# Designing a minibinder for a DUF427 domain-containing protein

The target is a DUF427 domain-containing protein.

Target sequence: MTAIPAARDVRTTPEGLLWAPSERWVRGRTGGITVVDSRHPVLVWEPGVPVPLYAFPRADVREDLLHPAKNPRTGTHTGSRIFYDVELDGERLENAAWTFPADDLAGHIAFEWFRRSGRGLEHWYEEEEEIFIHPRDPYKRVDAVPSSRHVQVEIDGTLVADTHRPVLLFETGLPTRYYMPREDVRLDLLRPSDLSTGCPYKGTATYWAWPGEGDEPANLVWSYPEPLPAVAAVKDLLAFYNEAVDITVDGERLGRPVTPFTSKRPGQDSRRAESGPAPCSGAPSPRSE

Starting binder: GEQEILEALGDQAYDESRDFMLDRYGDDGVSTEDEKQEILNSDAFMIYAANRMQELQDEYFNQ

In silico complex, binder last:
């Protein structure tokens, strides 16, 4: 008798959390000390939150560094969590960890990974790769695929890129991005930007801006000089926001997608924004106020 | 037209997602404006906003 194997090992708690065991070796470090060292992490998706976090068996956590939170967080999404502070060497990371009310996860401790919230451990690793912002979701695809299609990019009627050697990036739920070799891009028409963004799937992006009349230049172009290994094919290539440029592929002009970022863009908050999602939907820019 | 509707849903998705992300990952009275901006410049915000826009489109177009 043959049974078809389950395609996915995702489970639901009574409170609506989704969770799944992970085979990744996950370590969390701060202050030169390993706080979490686990080969049995659990991925957890909170209701309405599209990116996961990790929870760990208690045995894999330096619980001697965890103390009941001095000022437990409150708010719409904290629920019945019991918060803990992480303390070492005279520093206190408030609300850096918590336990869940769900019985299925009762033996697990979750950690806040979003370190720019000021509450997370300094360094997180999946195997030997340092990962920022949040755990990588194994059910999300980010495919960087070499191509021989003819891709042309125009900004304000000016041809700024023309290649037969693009790398196409296909990412779950996002527009296809066209990465162009630098030699096929009119970099002389662009200005380097101070904008830099991070993505747990791709790495750190650097930007170029299109100089516009009257307003600050628009950060429409990015590149990954040191991409994560899974997307190594995009190294140093330049990509453009489909939302804000005219792209022609094999002679067919593409329509511009409409996204939440059509009216607002990173780095352009004092003007009407016309860009869409960043390279991994994480295109940060400080607003000028 | 449909373009104007999509732009309005996109703006709504942006605003709702901003409020959600700052509530979930921010810390009132502690997070600086720069730290809040970094939350809004994360891929997590962008993924949330994209999903929210899809939900709003589905609701509007009766899906």
């Amino acid at each position: 008798m043959t049974a078809i194997p389950a395609a996915r090992d995702v489970r639901t708690t009574p409170e609506g959390l989704l969770w799944a065991p992970s085979e990744r070796w996950v370590r969390g470090r701060t202050g030169g000390i390993t706080v979490v060292d686990s080969r049995h992490p659990v991925l957890v998706w909170e209701p309405g939150v599209p990116v996961p976090l990790y929870a760990f068996p208690r045995a894999d956590v330096r619980e001697d560094l965890l103390h009941p939170a001095k000022n437990p967080r409150t708010g719409t999404h904290t629920g019945s969590r019991i918060f803990y502070d992480v303390e070492l060497d005279g520093e206190r990371l408030e609300n850096a960890a918590w336990t869940f009310p769900a019985d299925d996860l009762a033996g697990h401790i979750a950690f806040e990974w979003f370190r720019r919230s000021g509450r997370g451990l300094e360094h997180w690793y999946e195997e030997e790769e340092e990962i920022f912002i949040h755990p990588r979701d194994p059910y999300k695809r980010v495919d960087a695929v070499p191509s021989s299609r003819h891709v042309q990019v125009e900004i304000d009627g000016t041809l700024v890129a023309d290649t037969h050697r693009p790398v196409l990036l296909f990412e779950t739920g996002l527009p296809t991005r066209y990465y162009m070799p630098r030699e096929d891009v009119r970099l002389d028409l662009l200005r380097p930007s101070d904008l830099s963004t991070g993505c747990p799937y791709k790495g750190t992006a650097t930007y170029w801006a299109w100089p516009g009349e009257g307003d600050e230049p628009a950060n429409l172009v990015w590149s990954y000089p040191e991409p994560l290994p899974a997307v190594a094919a995009v190294k140093d290539l330049l990509a453009f926001y489909n939302e804000a440029v005219d792209i022609t592929v094999d002679g067919e002009r593409l329509g511009r997608p409409v996204t939440p970022f059509t009216s607002k863009r990173p780095g352009q908050d004092s003007r009407r924004a016309e860009s869409g999602p960043a390279p991994c939907s994480g295109a940060p820019s400080p607003r000028s106020e | 037209g449909e373009q104007e509707i999509l732009e309005a849903l996109g703006d709504q998705a942006y605003d709702e997602s901003r409020d959600f992300m700052l509530d979930r990952y921010g810390d009132d009275g502690v997070s600086t404006e720069d730290e809040k901006q970094e939350i809004l410049n994360s891929d997590a915000f962008m993924i949330y906003a994209a999903n929210r826009m899809q939900e709003l489109q589905d609701e509007y177009f009766n899906q």

All structures and shifts in binding described here are predictions from a computational model, not experimental observations.

## Helix 3 and the flanks of helix 1

Problem 1. In binder helix 3, Ile47 rests against target Pro50 and Lys140, and Tyr48 also meets Pro50. What does I47M/Y48A do?

Solution. The pair is predicted to improve binding and becomes the baseline. Met47 keeps both neighbours and adds target Val51, while Ala48 still reaches Pro50. A flexible chain beside a smaller one may fit this nonpolar loop more easily, though neither change can be credited alone.

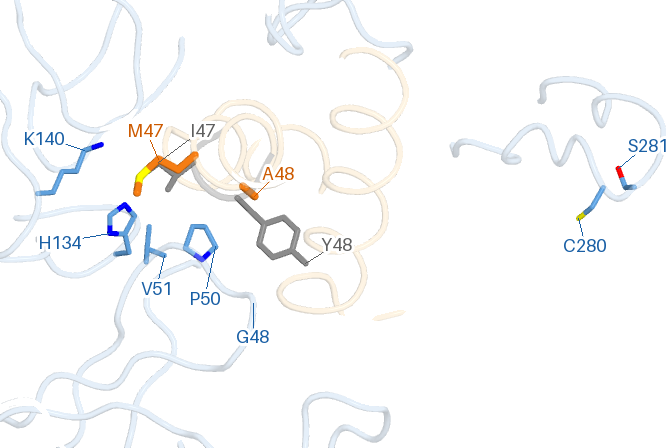
I47M/Y48A near target Pro50, Val51 and Lys140, with old side chains in gray, new ones in orange and target residues in blue. Dashes in these pictures mark polar contacts in a single prediction; a bond that most other predictions lack is treated as absent in the text.

Problem 2. Binder Tyr25, at the end of helix 1, lies against target Val49, Glu112 and Phe114. Binder Asp43, in helix 3, hydrogen-bonds to target His134 and the Gly198 backbone, and touches Cys199 and Pro200. How does Y25E/D43Q fare?

Solution. It ranks far worse than the baseline. The binder shifts, Glu25 forms salt bridges with target Arg73 and Arg116, and Gln43 only grazes His134 and Pro200. The new charge pairs apparently cannot replace the lost packing and hydrogen bonds.

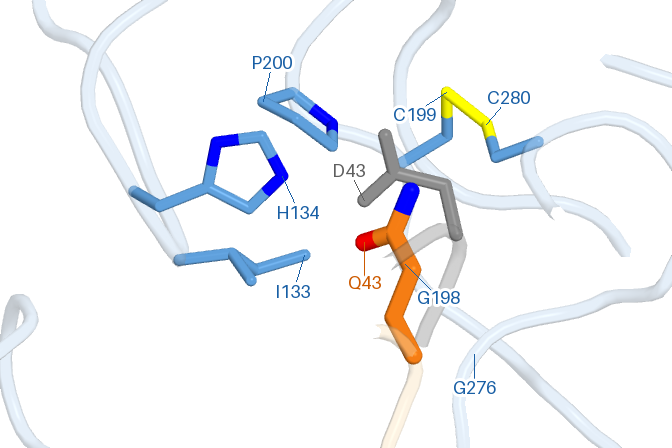
D43Q beside target His134, Gly198, Cys199 and Pro200.

Problem 3. Glu7, early in binder helix 1, makes only glancing contact with target Val258. Does E7A matter?

Solution. The design ranks about the same, so the baseline stays. Ala7 brushes Val258 just as lightly, suggesting that the glutamate contributes little.

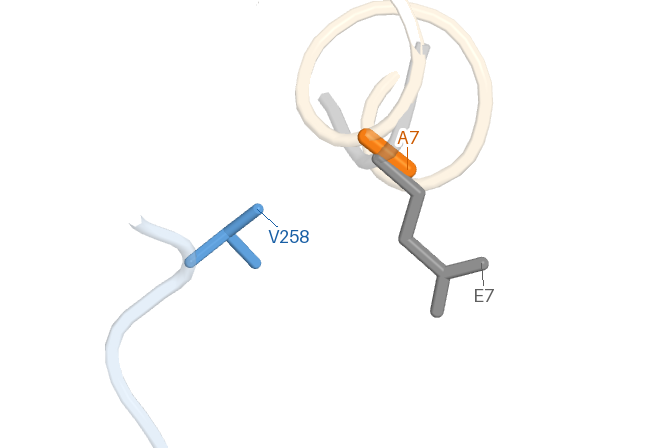
E7A next to target Val258.

Problem 4. What happens with Y25E alone, which replaces the binder ring lying against target Val49, Glu112 and Phe114?

Solution. This variant is a poorer predicted binder and is set aside. Glu25 pairs with target Arg119, but the ring's contacts vanish, the binder moves, and its Asp15 loses a salt bridge to target Lys264. An aromatic side chain probably suits this partly nonpolar patch better than an acid. The larger drop in round 2 suggests that D43Q does additional harm there.

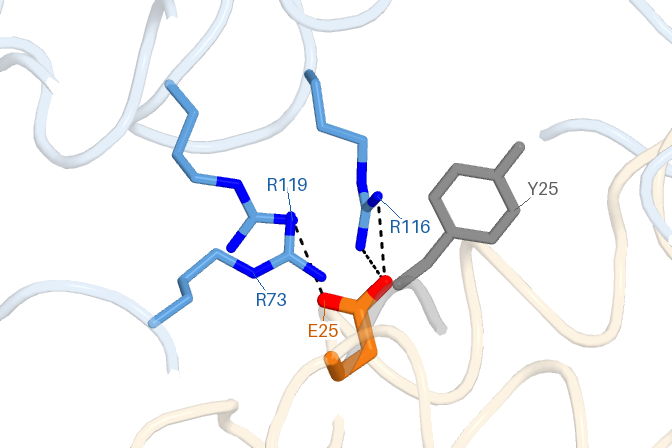
Y25E near target Arg73, Arg116 and Arg119, with the old binder laid onto the new pose.

## Around target Glu112 and Phe114

Problem 5. Arg24 in binder helix 1 forms salt bridges with target Glu46 and Glu112, touches His77 and makes a backbone hydrogen bond with Arg73, despite the nearby positive charges of Arg73 and Arg81. Glu35 in binder helix 2 pairs with target Arg119. What follows from R24I/E35R?

Solution. The combination is predicted to impair binding and is dropped. In a shifted pose, Ile24 retains His77 and the backbone bond but loses both salt bridges. Arg35 picks up Glu112, yet sits beside the like-charged Arg119. Either change could account for the decline.

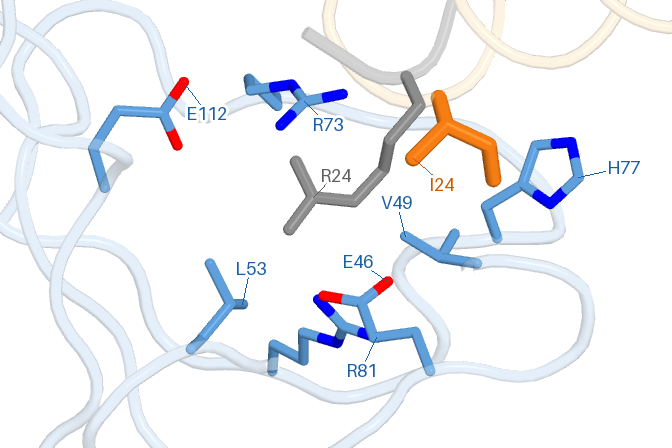
R24I among target Glu46, Arg73, His77 and Glu112.

Problem 6. Ala44, near the start of binder helix 3, nestles against target Val51 and Phe114. How does A44P compare?

Solution. It is a far poorer predicted binder, and alanine stays. Pro44 touches target Val51, Trp113 and His134, while both it and binder Ser42 lack contact with Phe114. Proline's rigid ring may distort the close fit where this helix begins.

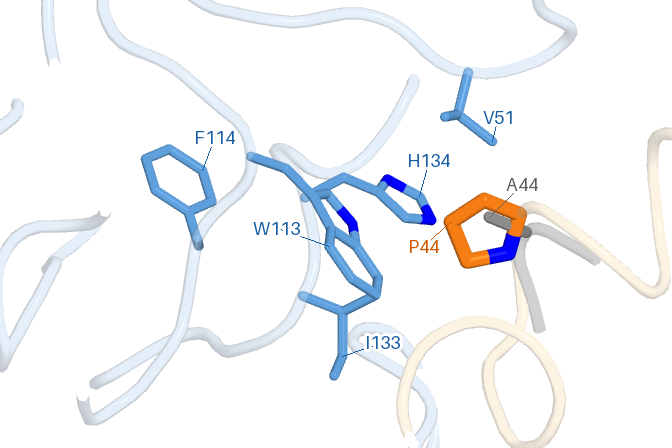
A44P beside target Val51, Trp113, Phe114 and His134.

## The binder loop and the middle of helix 1

Problem 7. Ser31, in the loop after binder helix 1, has no lasting contact with the target. What is the effect of S31E?

Solution. Predicted binding is essentially unchanged, and the baseline stands. Glu31 finds no steady partner either. Binder Asp27 and Asp28 gain contacts, including a salt bridge from Asp28 to target Arg73, but these bring no evident benefit.

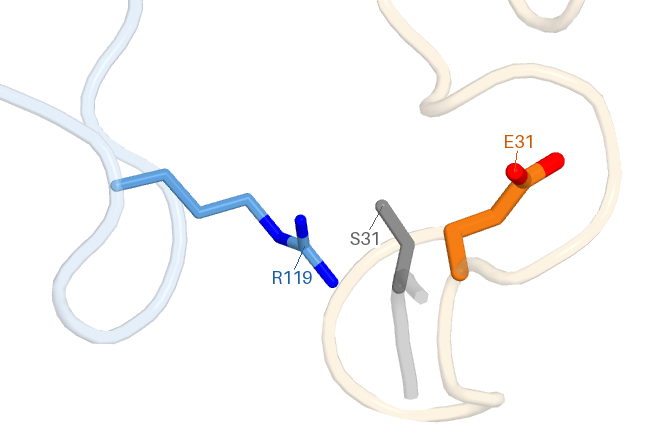
S31E shown with target Arg119.

Problem 8. Tyr14 in binder helix 1 lies along target Pro260, Phe261 and Lys264 and hydrogen-bonds to Asp269. Asp27 in the binder loop pairs with target Arg115. Where does Y14S/D27Q rank?

Solution. It ranks about level with the baseline and is not kept. Ser14 retains only Lys264, and Gln27 scarcely reaches target Arg119. The contacts do not explain why these losses cost so little.

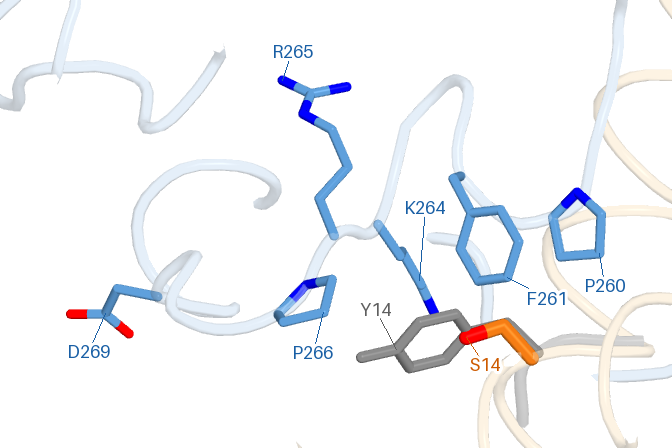
Y14S alongside target Pro260, Phe261, Lys264 and Asp269.

## The start of helix 3 and the segments before it

Problem 9. A44E puts an acid where the binder's methyl group meets target Val51 and Phe114. How does the design respond?

Solution. It ranks worse, so Ala44 remains. Glu44 keeps Phe114 but loses Val51, and the binder repositions. Together with the proline result, this suggests a snug nonpolar site that accommodates alanine better than a bulkier side chain.

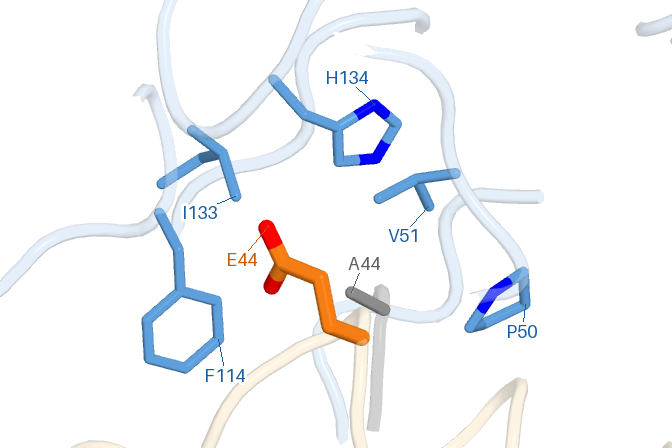
A44E near target Val51 and Phe114.

Problem 10. Gln37 in binder helix 2 skims target Gly267, Ser270 and Arg271, while binder Asp43 hydrogen-bonds to target His134 and sits against the Gly198 to Pro200 stretch. What does Q37Y/D43Y do?

Solution. The pair is predicted to impair binding and is discarded. Tyr37 has no stable partner. Tyr43 touches target Val51, His134 and Tyr201 and hydrogen-bonds to Lys140 and Glu171, but leaves Pro200 as the pose changes. The large ring may push the binder out of a better position, although the two changes are not separated.

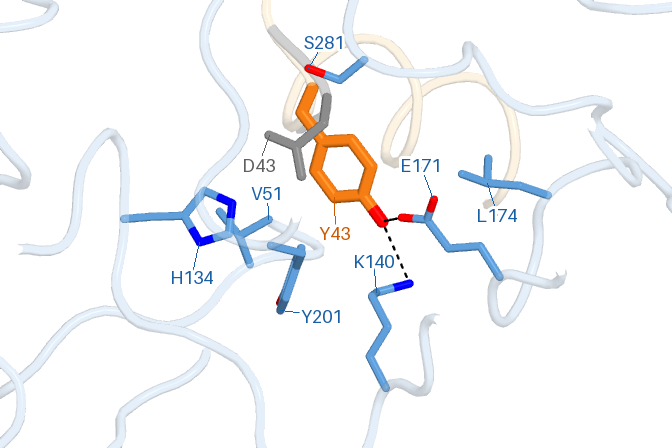
D43Y among target His134, Lys140, Glu171 and Tyr201.

Problem 11. Thr32, in the binder loop, makes no persistent target contact. Does T32Q alter the ranking?

Solution. The variant ranks much the same and is not carried forward. Gln32 also stays clear of the target, which probably explains the indifference.

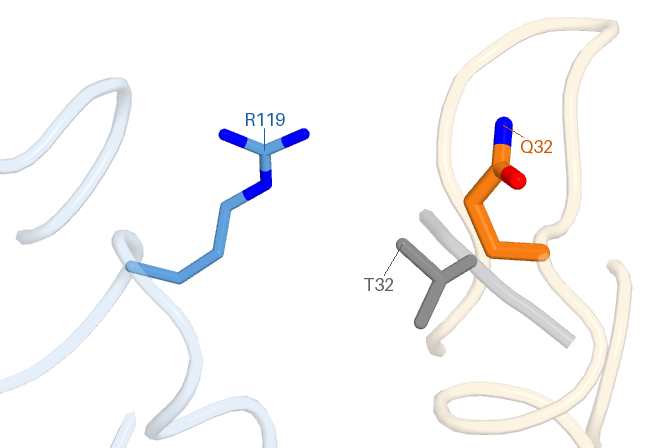
T32Q shown with target Arg119.

## The target loops around Pro260, His77 and His134

Problem 12. Ala50 in binder helix 3 is just within reach of target Gly173, Leu174 and Pro260. What comes of A50M?

Solution. The result is a better predicted binder and the new baseline. Met50 settles against target Leu174, Thr259 and Pro260. Its long nonpolar chain likely fills space between two target loops that alanine leaves open.

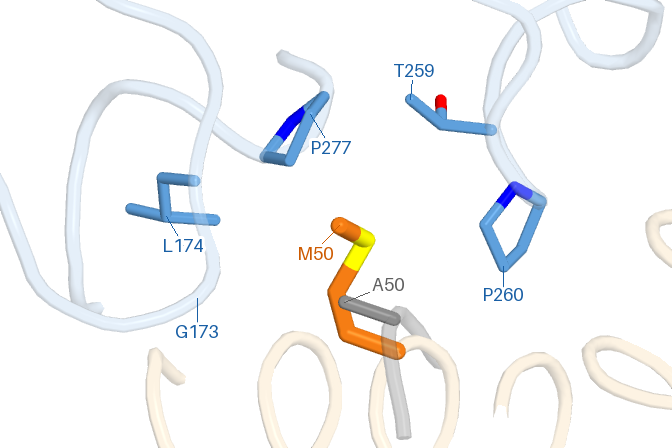
A50M with target Gly173, Leu174, Thr259 and Pro260.

Problem 13. Binder Arg24 pairs with target Glu46 and Glu112 and contacts Arg73 and His77. Binder Asp43 hydrogen-bonds to target His134 and touches Pro200 and Cys280. How does R24T/D43N fare?

Solution. It ranks worse, leaving the baseline in place. The binder shifts, Thr24 keeps only His77, and Asn43 keeps only His134, hydrogen bond included. Lost salt bridges at position 24 would fit both this round and round 5, but the change at 43 may also contribute.

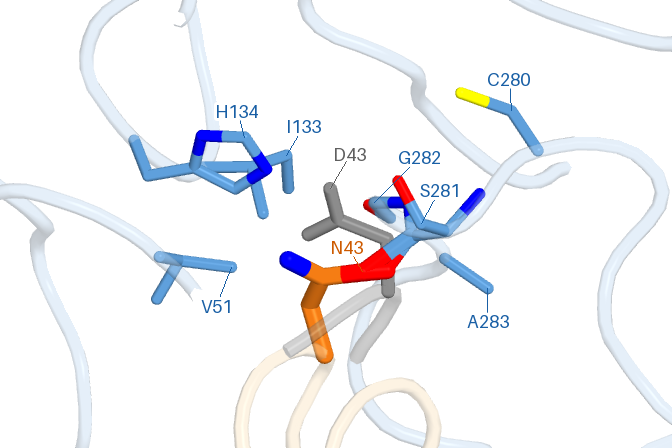
D43N near target Ile133, His134 and Cys280.

Problem 14. Gln3, at the start of binder helix 1, lightly brushes target Val258. What does Q3R bring?

Solution. The change is predicted to improve binding and is kept. Arg3 lies against Val258 and hydrogen-bonds to the backbone of target Arg256. Arginine's length probably lets its stem cover the valine while its tip reaches the backbone.

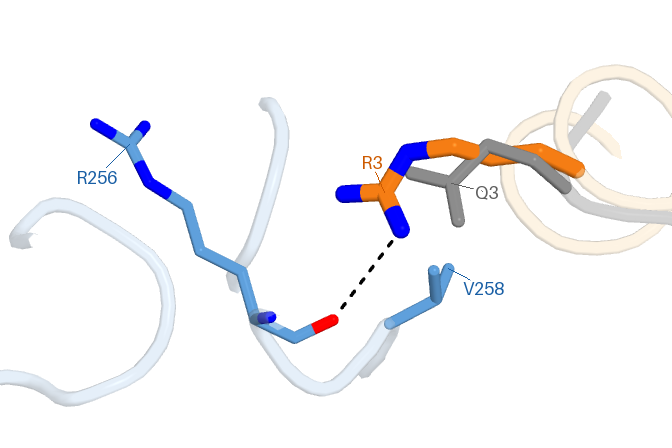
Q3R beside target Arg256 and Val258.

## The whole interface

The best design carries Q3R/I47M/Y48A/A50M. It ranks far better than the start, and its interface is predicted with confidence.

Final binder: GEREILEALGDQAYDESRDFMLDRYGDDGVSTEDEKQEILNSDAFMMAAMNRMQELQDEYFNQ

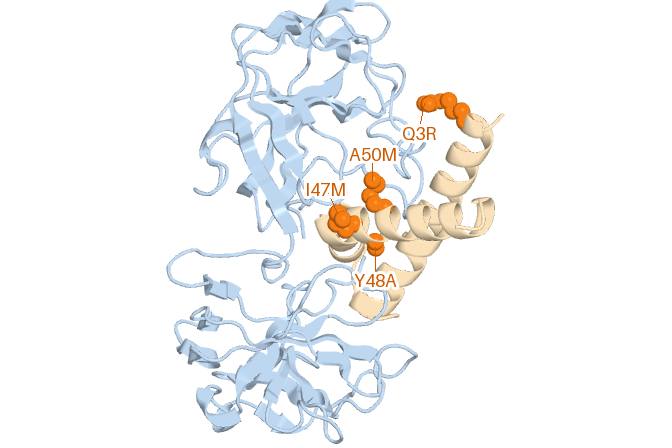
The final complex, with the target in pale blue, the binder in pale orange and side chains that differ from the start as orange spheres.

The predictions favor nonpolar coverage of the target's Val258 to Phe261 stretch, supplied by binder Leu6, Phe45, Met46, Ala49, Met50 and Met53. Methionine outranks alanine at position 50, and arginine outranks glutamine at position 3 on the edge of this patch. Against target Pro50, the favored binder pair is flexible Met47 with small Ala48.

Near target Phe114, the predictions favor a small alanine at binder position 44 and an aromatic tyrosine at 25. They also support keeping binder Arg24 for target Glu46 and Glu112, and binder Asp43 for target His134, although these two are only ever changed in combination.

The changes tried at binder positions 7, 31 and 32, and at 14 and 27 together, make little predicted difference. The ones to avoid are proline or glutamate at 44, glutamate at 25 and, less certainly, uncharged replacements at 24 or 43.